A helix that displays aromatic and aliphatic side chains among lysines and arginines poses a mixed problem: a partner must cover the nonpolar groups while accommodating the charges and the polar backbone of an adjoining loop. Rat regulator of G-protein signaling 2 presents such a site, here to a 72-residue minibinder of two helices.

Target sequence: MQSAMFLAVQHDCVPMDKSAGNGPKVEEKREKMKRTLLKDWKTRLSYFLQNSSTPGKPKTGKKSKQQTFIKPSPEEALLWAEAFDELLASKYGLAAFRAFLKSEFCEENIEFWLACEDFKKTKSPQKLSSKARKIYTDFIEKEAPKEINIDFQTKTLIAQNIQEATSGCFTTAQKRVYSLMENNSYPRFLESEFYQDLCKKPQITTEPHAT

Starting binder: SSPAEQLERLIRRLEREFYRIARAMERILRQLDRLVGDGNDAEFADLFARLDKKERELIPVFVQLKAAQAQQ

Folding the sequences together gives this model.
Amino acid sequence: MQSAMFLAVQHDCVPMDKSAGNGPKVEEKREKMKRTLLKDWKTRLSYFLQNSSTPGKPKTGKKSKQQTFIKPSPEEALLWAEAFDELLASKYGLAAFRAFLKSEFCEENIEFWLACEDFKKTKSPQKLSSKARKIYTDFIEKEAPKEINIDFQTKTLIAQNIQEATSGCFTTAQKRVYSLMENNSYPRFLESEFYQDLCKKPQITTEPHAT
Amino acid sequence: SSPAEQLERLIRRLEREFYRIARAMERILRQLDRLVGDGNDAEFADLFARLDKKERELIPVFVQLKAAQAQQ
Repeated sequence: MQSAMFLAVQHDCVPMDKSAGNGPKVEEKREKMKRTLLKDWKTRLSYFLQNSSTPGKPKTGKKSKQQTFIKPSPEEALLWAEAFDELLASKYGLAAFRAFLKSEFCEENIEFWLACEDFKKTKSPQKLSSKARKIYTDFIEKEAPKEINIDFQTKTLIAQNIQEATSGCFTTAQKRVYSLMENNSYPRFLESEFYQDLCKKPQITTEPHAT
Repeated sequence: SSPAEQLERLIRRLEREFYRIARAMERILRQLDRLVGDGNDAEFADLFARLDKKERELIPVFVQLKAAQAQQ
């Protein structure tokens, strides 16, 4: 619980000491320390990003172009609770859900799901093969940088199938990951303060000084 | 300009500065992520020091942004 907010935590400017003694155990310990430091940093940056905006207040100026960064109306946000597919089909909703999963350290699931969606659109057999290998090394392989949590049998089947990749080689894993998100991350997103605030009409802000 | 317009311009300026720094930090984090397992400890340490410096720049901007937003 002490990873709160804007409290300064110690980041050594030189997190890795250049001591001698670079045996395999020392290198493994250093690599574990690096991963821990990065995880802590990702948590802190996510906090700043989640807490930077003024709730419910649109910004003026130029046109903020009708881009993906315009906040949805409360009515649009309420549609996301109708079905997980509604959330994933909305540009803003998907971006918000990805940010939420980042703050919960499980963005691997949505990143894998999105990679599989892109994979299914791929027409070139050459690109299909290269994309399948990248998905495998990024998400499936033991100790992959974004390893997803799926059963051993499904991983084994994928390892066999990437030798002659077809558009369906990740379908079982993609369905599994979709289910995991729908049953876990999706309900938590809908309960988050971020989502709840999107569903409310703008509120009258109380002055911070009571004098 | 009115005090309300001055406050709004301040908030927009602080928001732009905040997100500029935050995006730079995200890029450094992605570079650090790619270096894990690479064995290049010197480059890792350099990028990490730059990340730490960016945080020291971000915090006062964030604090000022939240204070200005609270006055709206």

All structures and effects described here are computed predictions, plausible but untested by experiment. Each mutant of the binder is built from and compared with the reference, the best design up to that point.

## Mutant 1: E26I

E26I, in the binder's first helix, is predicted to favor binding. The glutamate only grazes target L45 and L49, whereas the isoleucine meets target V9, and the binder resettles with its Y19 against target M1 and M5. A hydrocarbon side chain probably suits these nonpolar surroundings better than a carboxylate, which is costly to strip of water. E26I is carried forward.

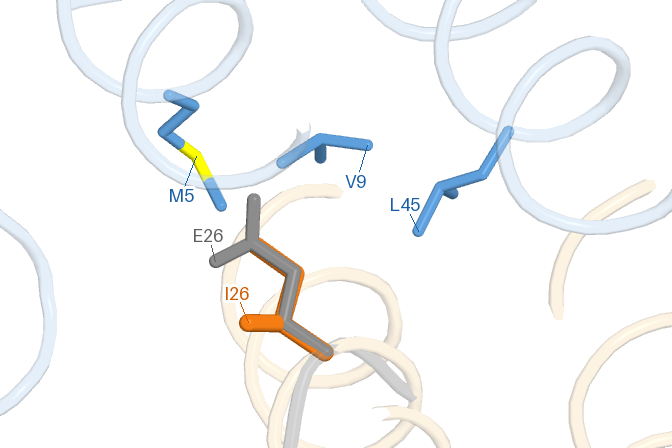
E26I with target M5, V9 and L45, the old binder overlaid on the new pose (old side chain gray, new orange, target residues blue). Here and below, any dashes link polar atoms that lie close in one sampled model; the text follows the consensus of the predictions, so the two can differ.

## Mutant 2: D46Q

In the D46Q mutant, modelled recognition of the target is intact. The second-helix aspartate forms a salt bridge with target K142, which the glutamine merely brushes. That ion pair seems dispensable, or is offset by changes elsewhere. The reference stands.

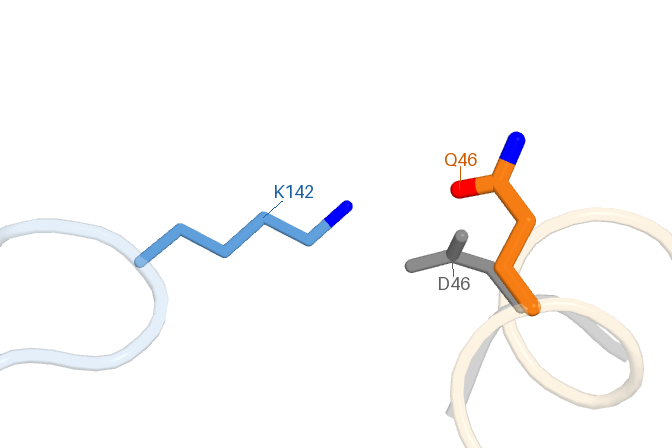
D46Q beside target K142.

## Mutant 3: K66S

The binder with K66S is expected to bind far less avidly than the reference. Near the end of the second helix, the lysine donates hydrogen bonds to the backbone of target N51 and S53. Serine, presumably too short to reach them, touches target Q2 in an altered pose, and binder I26 leaves target V9. K66 is retained.

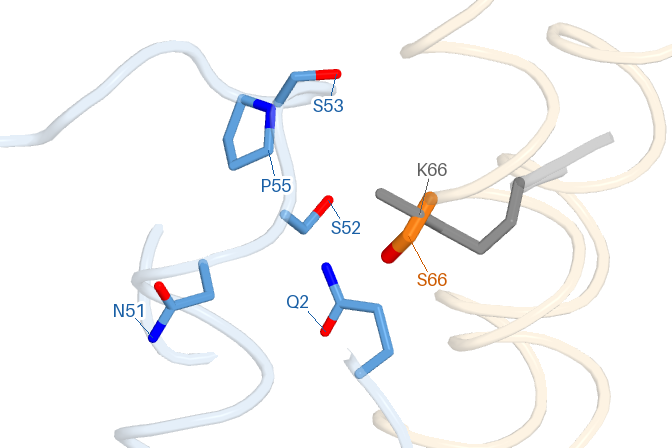
K66S with target Q2, N51, S52, S53 and P55.

## Mutant 4: R34A and F48M

The R34A/F48M mutant looks, in the model, neither better nor worse than the reference. Alanine gives up the arginine's hydrogen bonds to target N149 and the I150 backbone. Methionine keeps the phenylalanine's contact with target W41 but not with L37. Together these losses appear affordable, and the pair is not adopted.

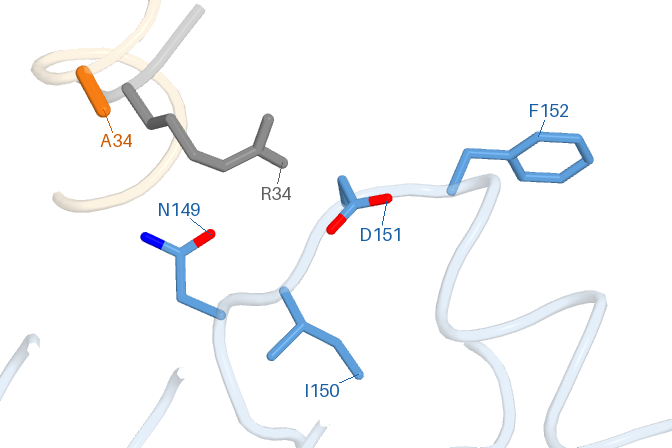
R34A with target N149, I150, D151 and F152.

## Mutant 5: R50K

With R50K engineered into the binder, the target is predicted to find it a looser partner. The arginine lies against target K142 and E143 and pairs with E147, while the lysine finds no lasting contact and the binder moves. Since charge is conserved, the reach or hydrogen-bonding geometry of the guanidinium group may be what matters. R50 stays.

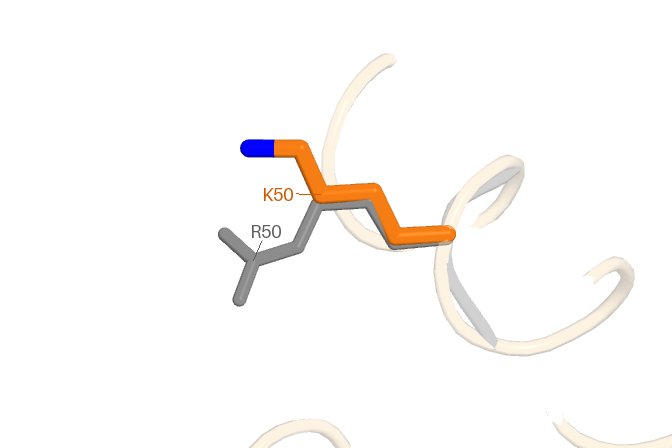
R50K, with the old binder overlaid on the new pose.

## Mutant 6: D52I

After D52I, the binder is computed to hold the target slightly more tightly than the reference does. The second-helix aspartate scarcely reaches target W41, but isoleucine rests against it, plausibly giving the indole ring a better nonpolar neighbor. D52I joins E26I in the reference.

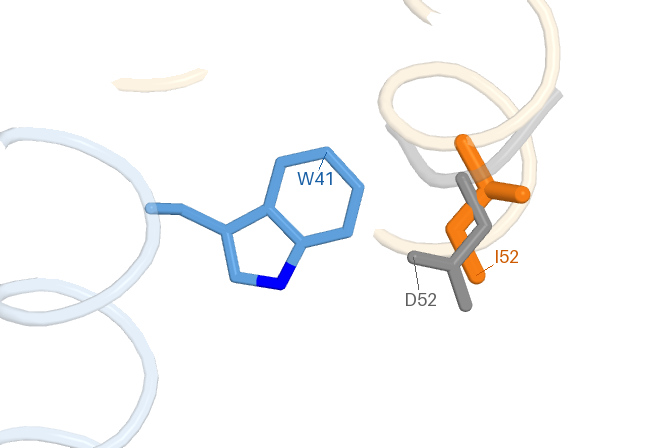
D52I beside target W41.

## Mutant 7: G37N

G37N, in the loop between the binder's helices, has a neutral predicted influence on binding. The glycine's backbone hydrogen bond to target E31 gives way to a glancing contact with target R35. A new hydrogen bond from binder Y19 to target K59 may compensate. The reference is unchanged.

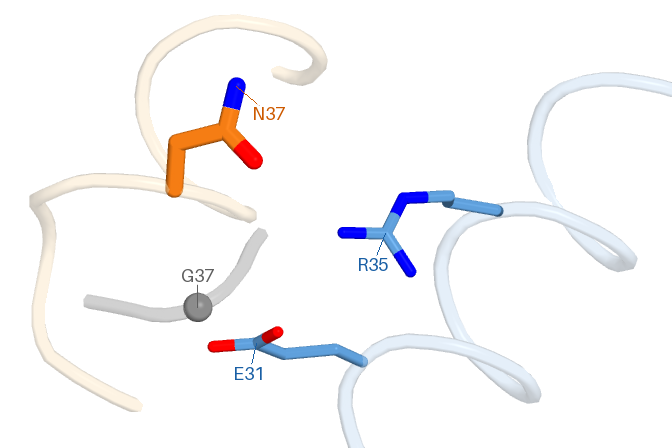
G37N with target E31 and R35.

## Mutant 8: D41E

In the D41E mutant, predicted recognition is about the same. Aspartate forms salt bridges with target R30 and K34 while lying near the like-charged E31. Glutamate keeps the K34 bridge and approaches target E27 instead. Either acid thus meets both attraction and repulsion, which may explain the tie. D41 remains.

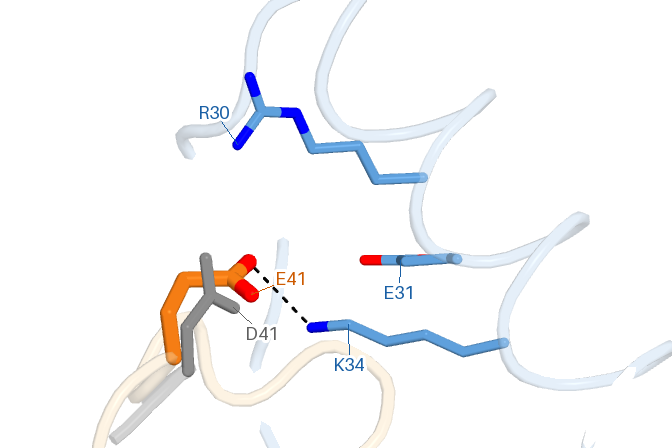
D41E with target R30, E31 and K34.

## Mutant 9: F48S

The binder with F48S is expected to bind about as avidly as the reference. The ring's contacts with target L37 and W41 disappear, and the serine lies against target F6 and L7. A large aromatic group is apparently not essential at this position. The mutation is not kept.

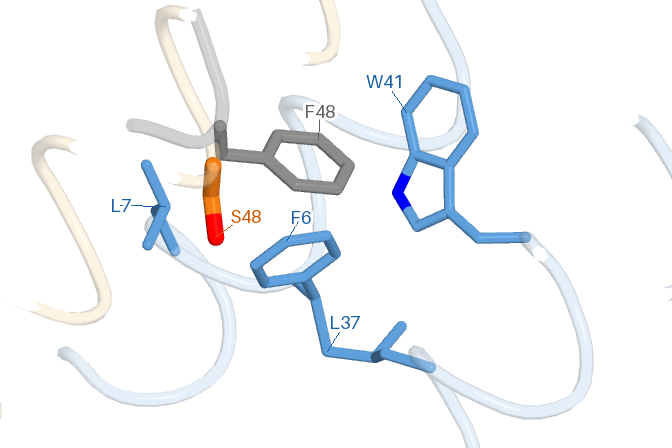
Binder F48S with target F6, L7, L37 and W41.

## Mutant 10: R23I

As modelled, the R23I mutant looks level with the reference. The first-helix arginine touches target F105 and pairs with E107; isoleucine meets target L79 and E82 as the binder repositions. One set of contacts seems to substitute for the other, and the reference keeps R23.

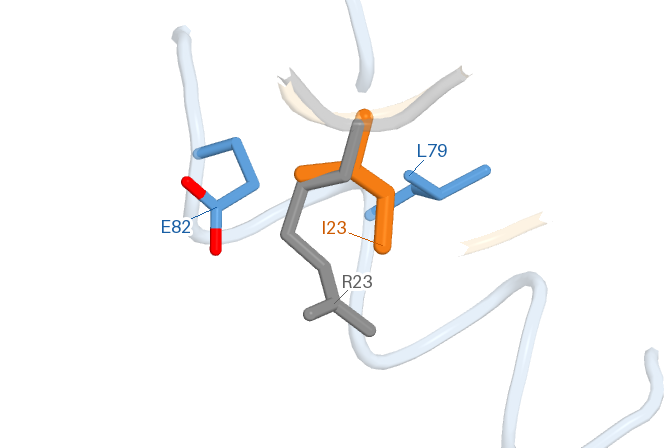
R23I with target L79 and E82, the old binder overlaid on the new pose.

## Mutant 11: F48K

Introducing F48K makes the binder a looser partner in the prediction. Lysine still reaches target L37 but loses W41, as does binder M25. Because serine is tolerated here, as is methionine alongside R34A, losing the ring is an unlikely cause. More probably, a positive charge is unwelcome beside nonpolar residues on an already basic target helix. The reference stands.

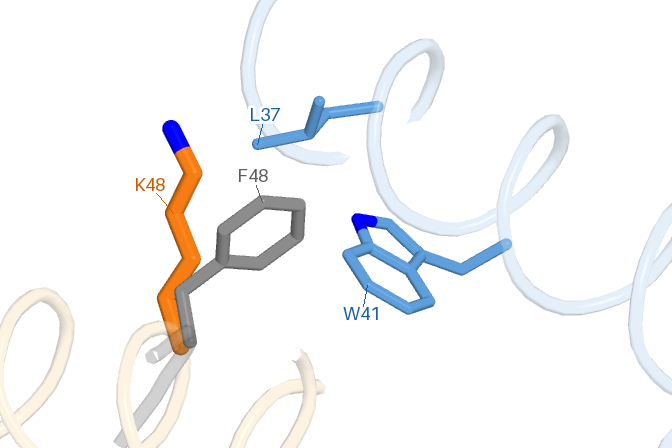
Binder F48K with target L37 and W41.

## Mutant 12: L32V and F44D

After L32V and F44D, the binder's computed hold is looser than that of the reference. Valine preserves the leucine's contact with target L38. Aspartate gains a salt bridge to target K34 but loses the ring's contact with L38, and binder D33 parts from target K42. Poorer coverage of L38 is a reasonable explanation, though neither mutation is tested alone. Both are dropped.

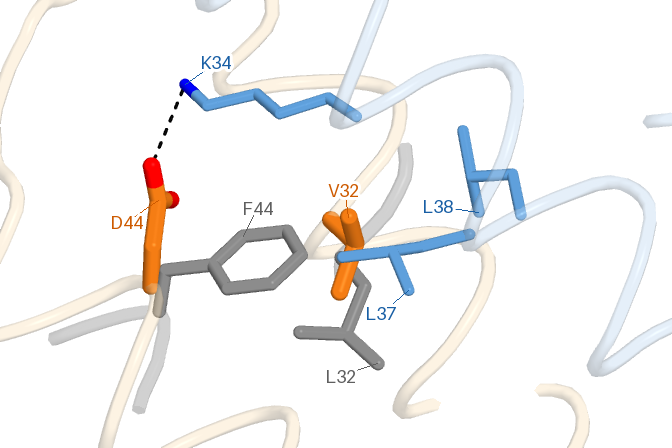
F44D and L32V with target K34, L37 and L38.

## Mutant 13: I26M and F62V

Together, I26M and F62V strongly disfavor binding in the model. Methionine keeps target L45 and exchanges F105 for L49. Valine abandons the phenylalanine's seat on target Y47, F48 and N51 for target A4, and in the displaced binder F18 loses target F48, L49 and S52. The lost aromatic packing may be responsible, but the two mutations cannot be separated. Neither is kept.

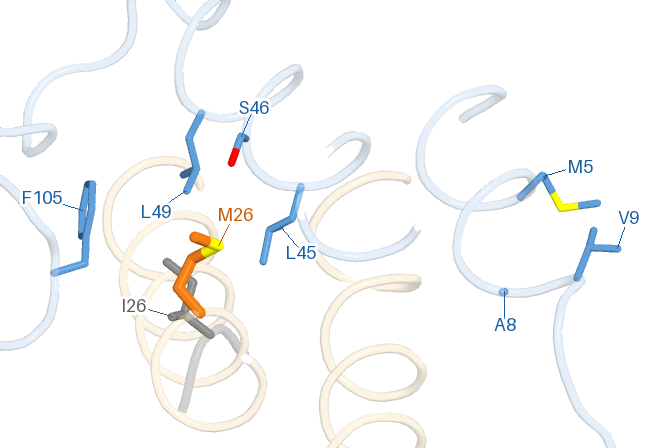
I26M among target residues including L45, L49 and F105.

## Mutant 14: R23M and L32W

In the R23M/L32W mutant, computed recognition is preserved despite a changed pose. Methionine trades target F105 and E107 for P145. Tryptophan extends the leucine's contact with target L38 to L37 and W41, and donates a hydrogen bond to the K34 backbone. Losses elsewhere, including the salt bridge from binder R27 to target E108, may cancel these gains. The reference is retained.

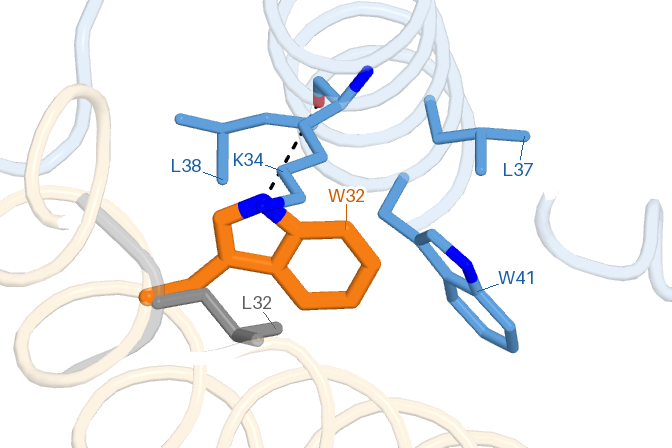
L32W with target K34, L37, L38 and W41, the old binder overlaid on the new pose.

## Mutant 15: R34A and I59V

The binder with R34A and I59V is expected to bind more avidly than the reference. Alanine forfeits hydrogen bonds to target N149 and I150 but removes a positive charge near target K155. Valine keeps the isoleucine's contact with target F48 and adds M5, while the repositioned binder brings its own F48 against target P15. Less repulsion, better fit or both could contribute; the earlier R34A mutant, made with F48M on another reference, does not settle which. Both mutations are carried forward.

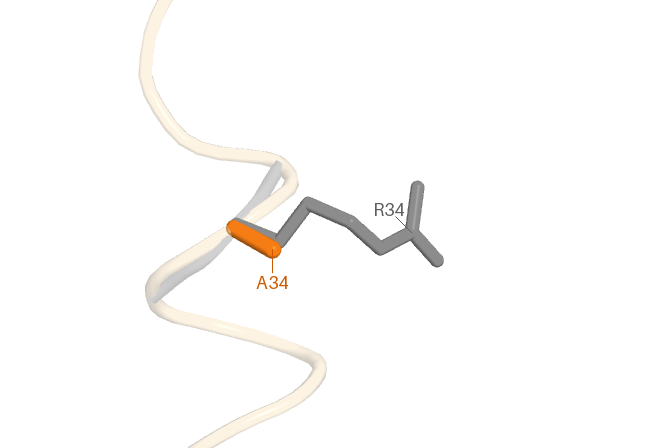
R34A, with the old binder overlaid on the new pose.

## The resulting design

The best design of the series carries E26I, R34A, D52I and I59V. It is predicted to be a far better binder than the start, with moderate confidence in the modelled interface.

Final binder: SSPAEQLERLIRRLEREFYRIARAMIRILRQLDALVGDGNDAEFADLFARLIKKERELVPVFVQLKAAQAQQ

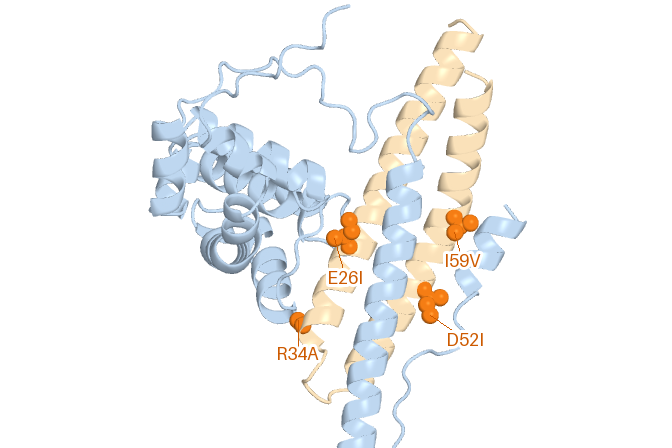
The final complex, with the target pale blue, the binder pale orange and side chains that differ from the start as orange spheres.

The predictions favor a continuous nonpolar face along the target helix. Binder L32 and F44 cover target L38; binder M25, L51 and I52 surround target W41; and binder F18, L58, V59 and F62 enclose target F48. Isoleucine is preferred to an acid at binder position 26 and, slightly, at 52. Support for A34 with V59, and for keeping F44 and F62, comes only from paired mutations.

Around this face, the models pair binder D33, D41 and E55 with the target's basic residues. They favor lysine at binder position 66, where it reaches the target's loop backbone, and arginine at 50, although the final contacts do not explain that preference. Binder positions 23, 37, 41 and 46 tolerate the substitutions tried, and 48 accepts smaller neutral side chains. The predictions disfavor lysine at 48, a short side chain such as serine at 66, and paired changes that shrink the nonpolar cover over target L38 or F48.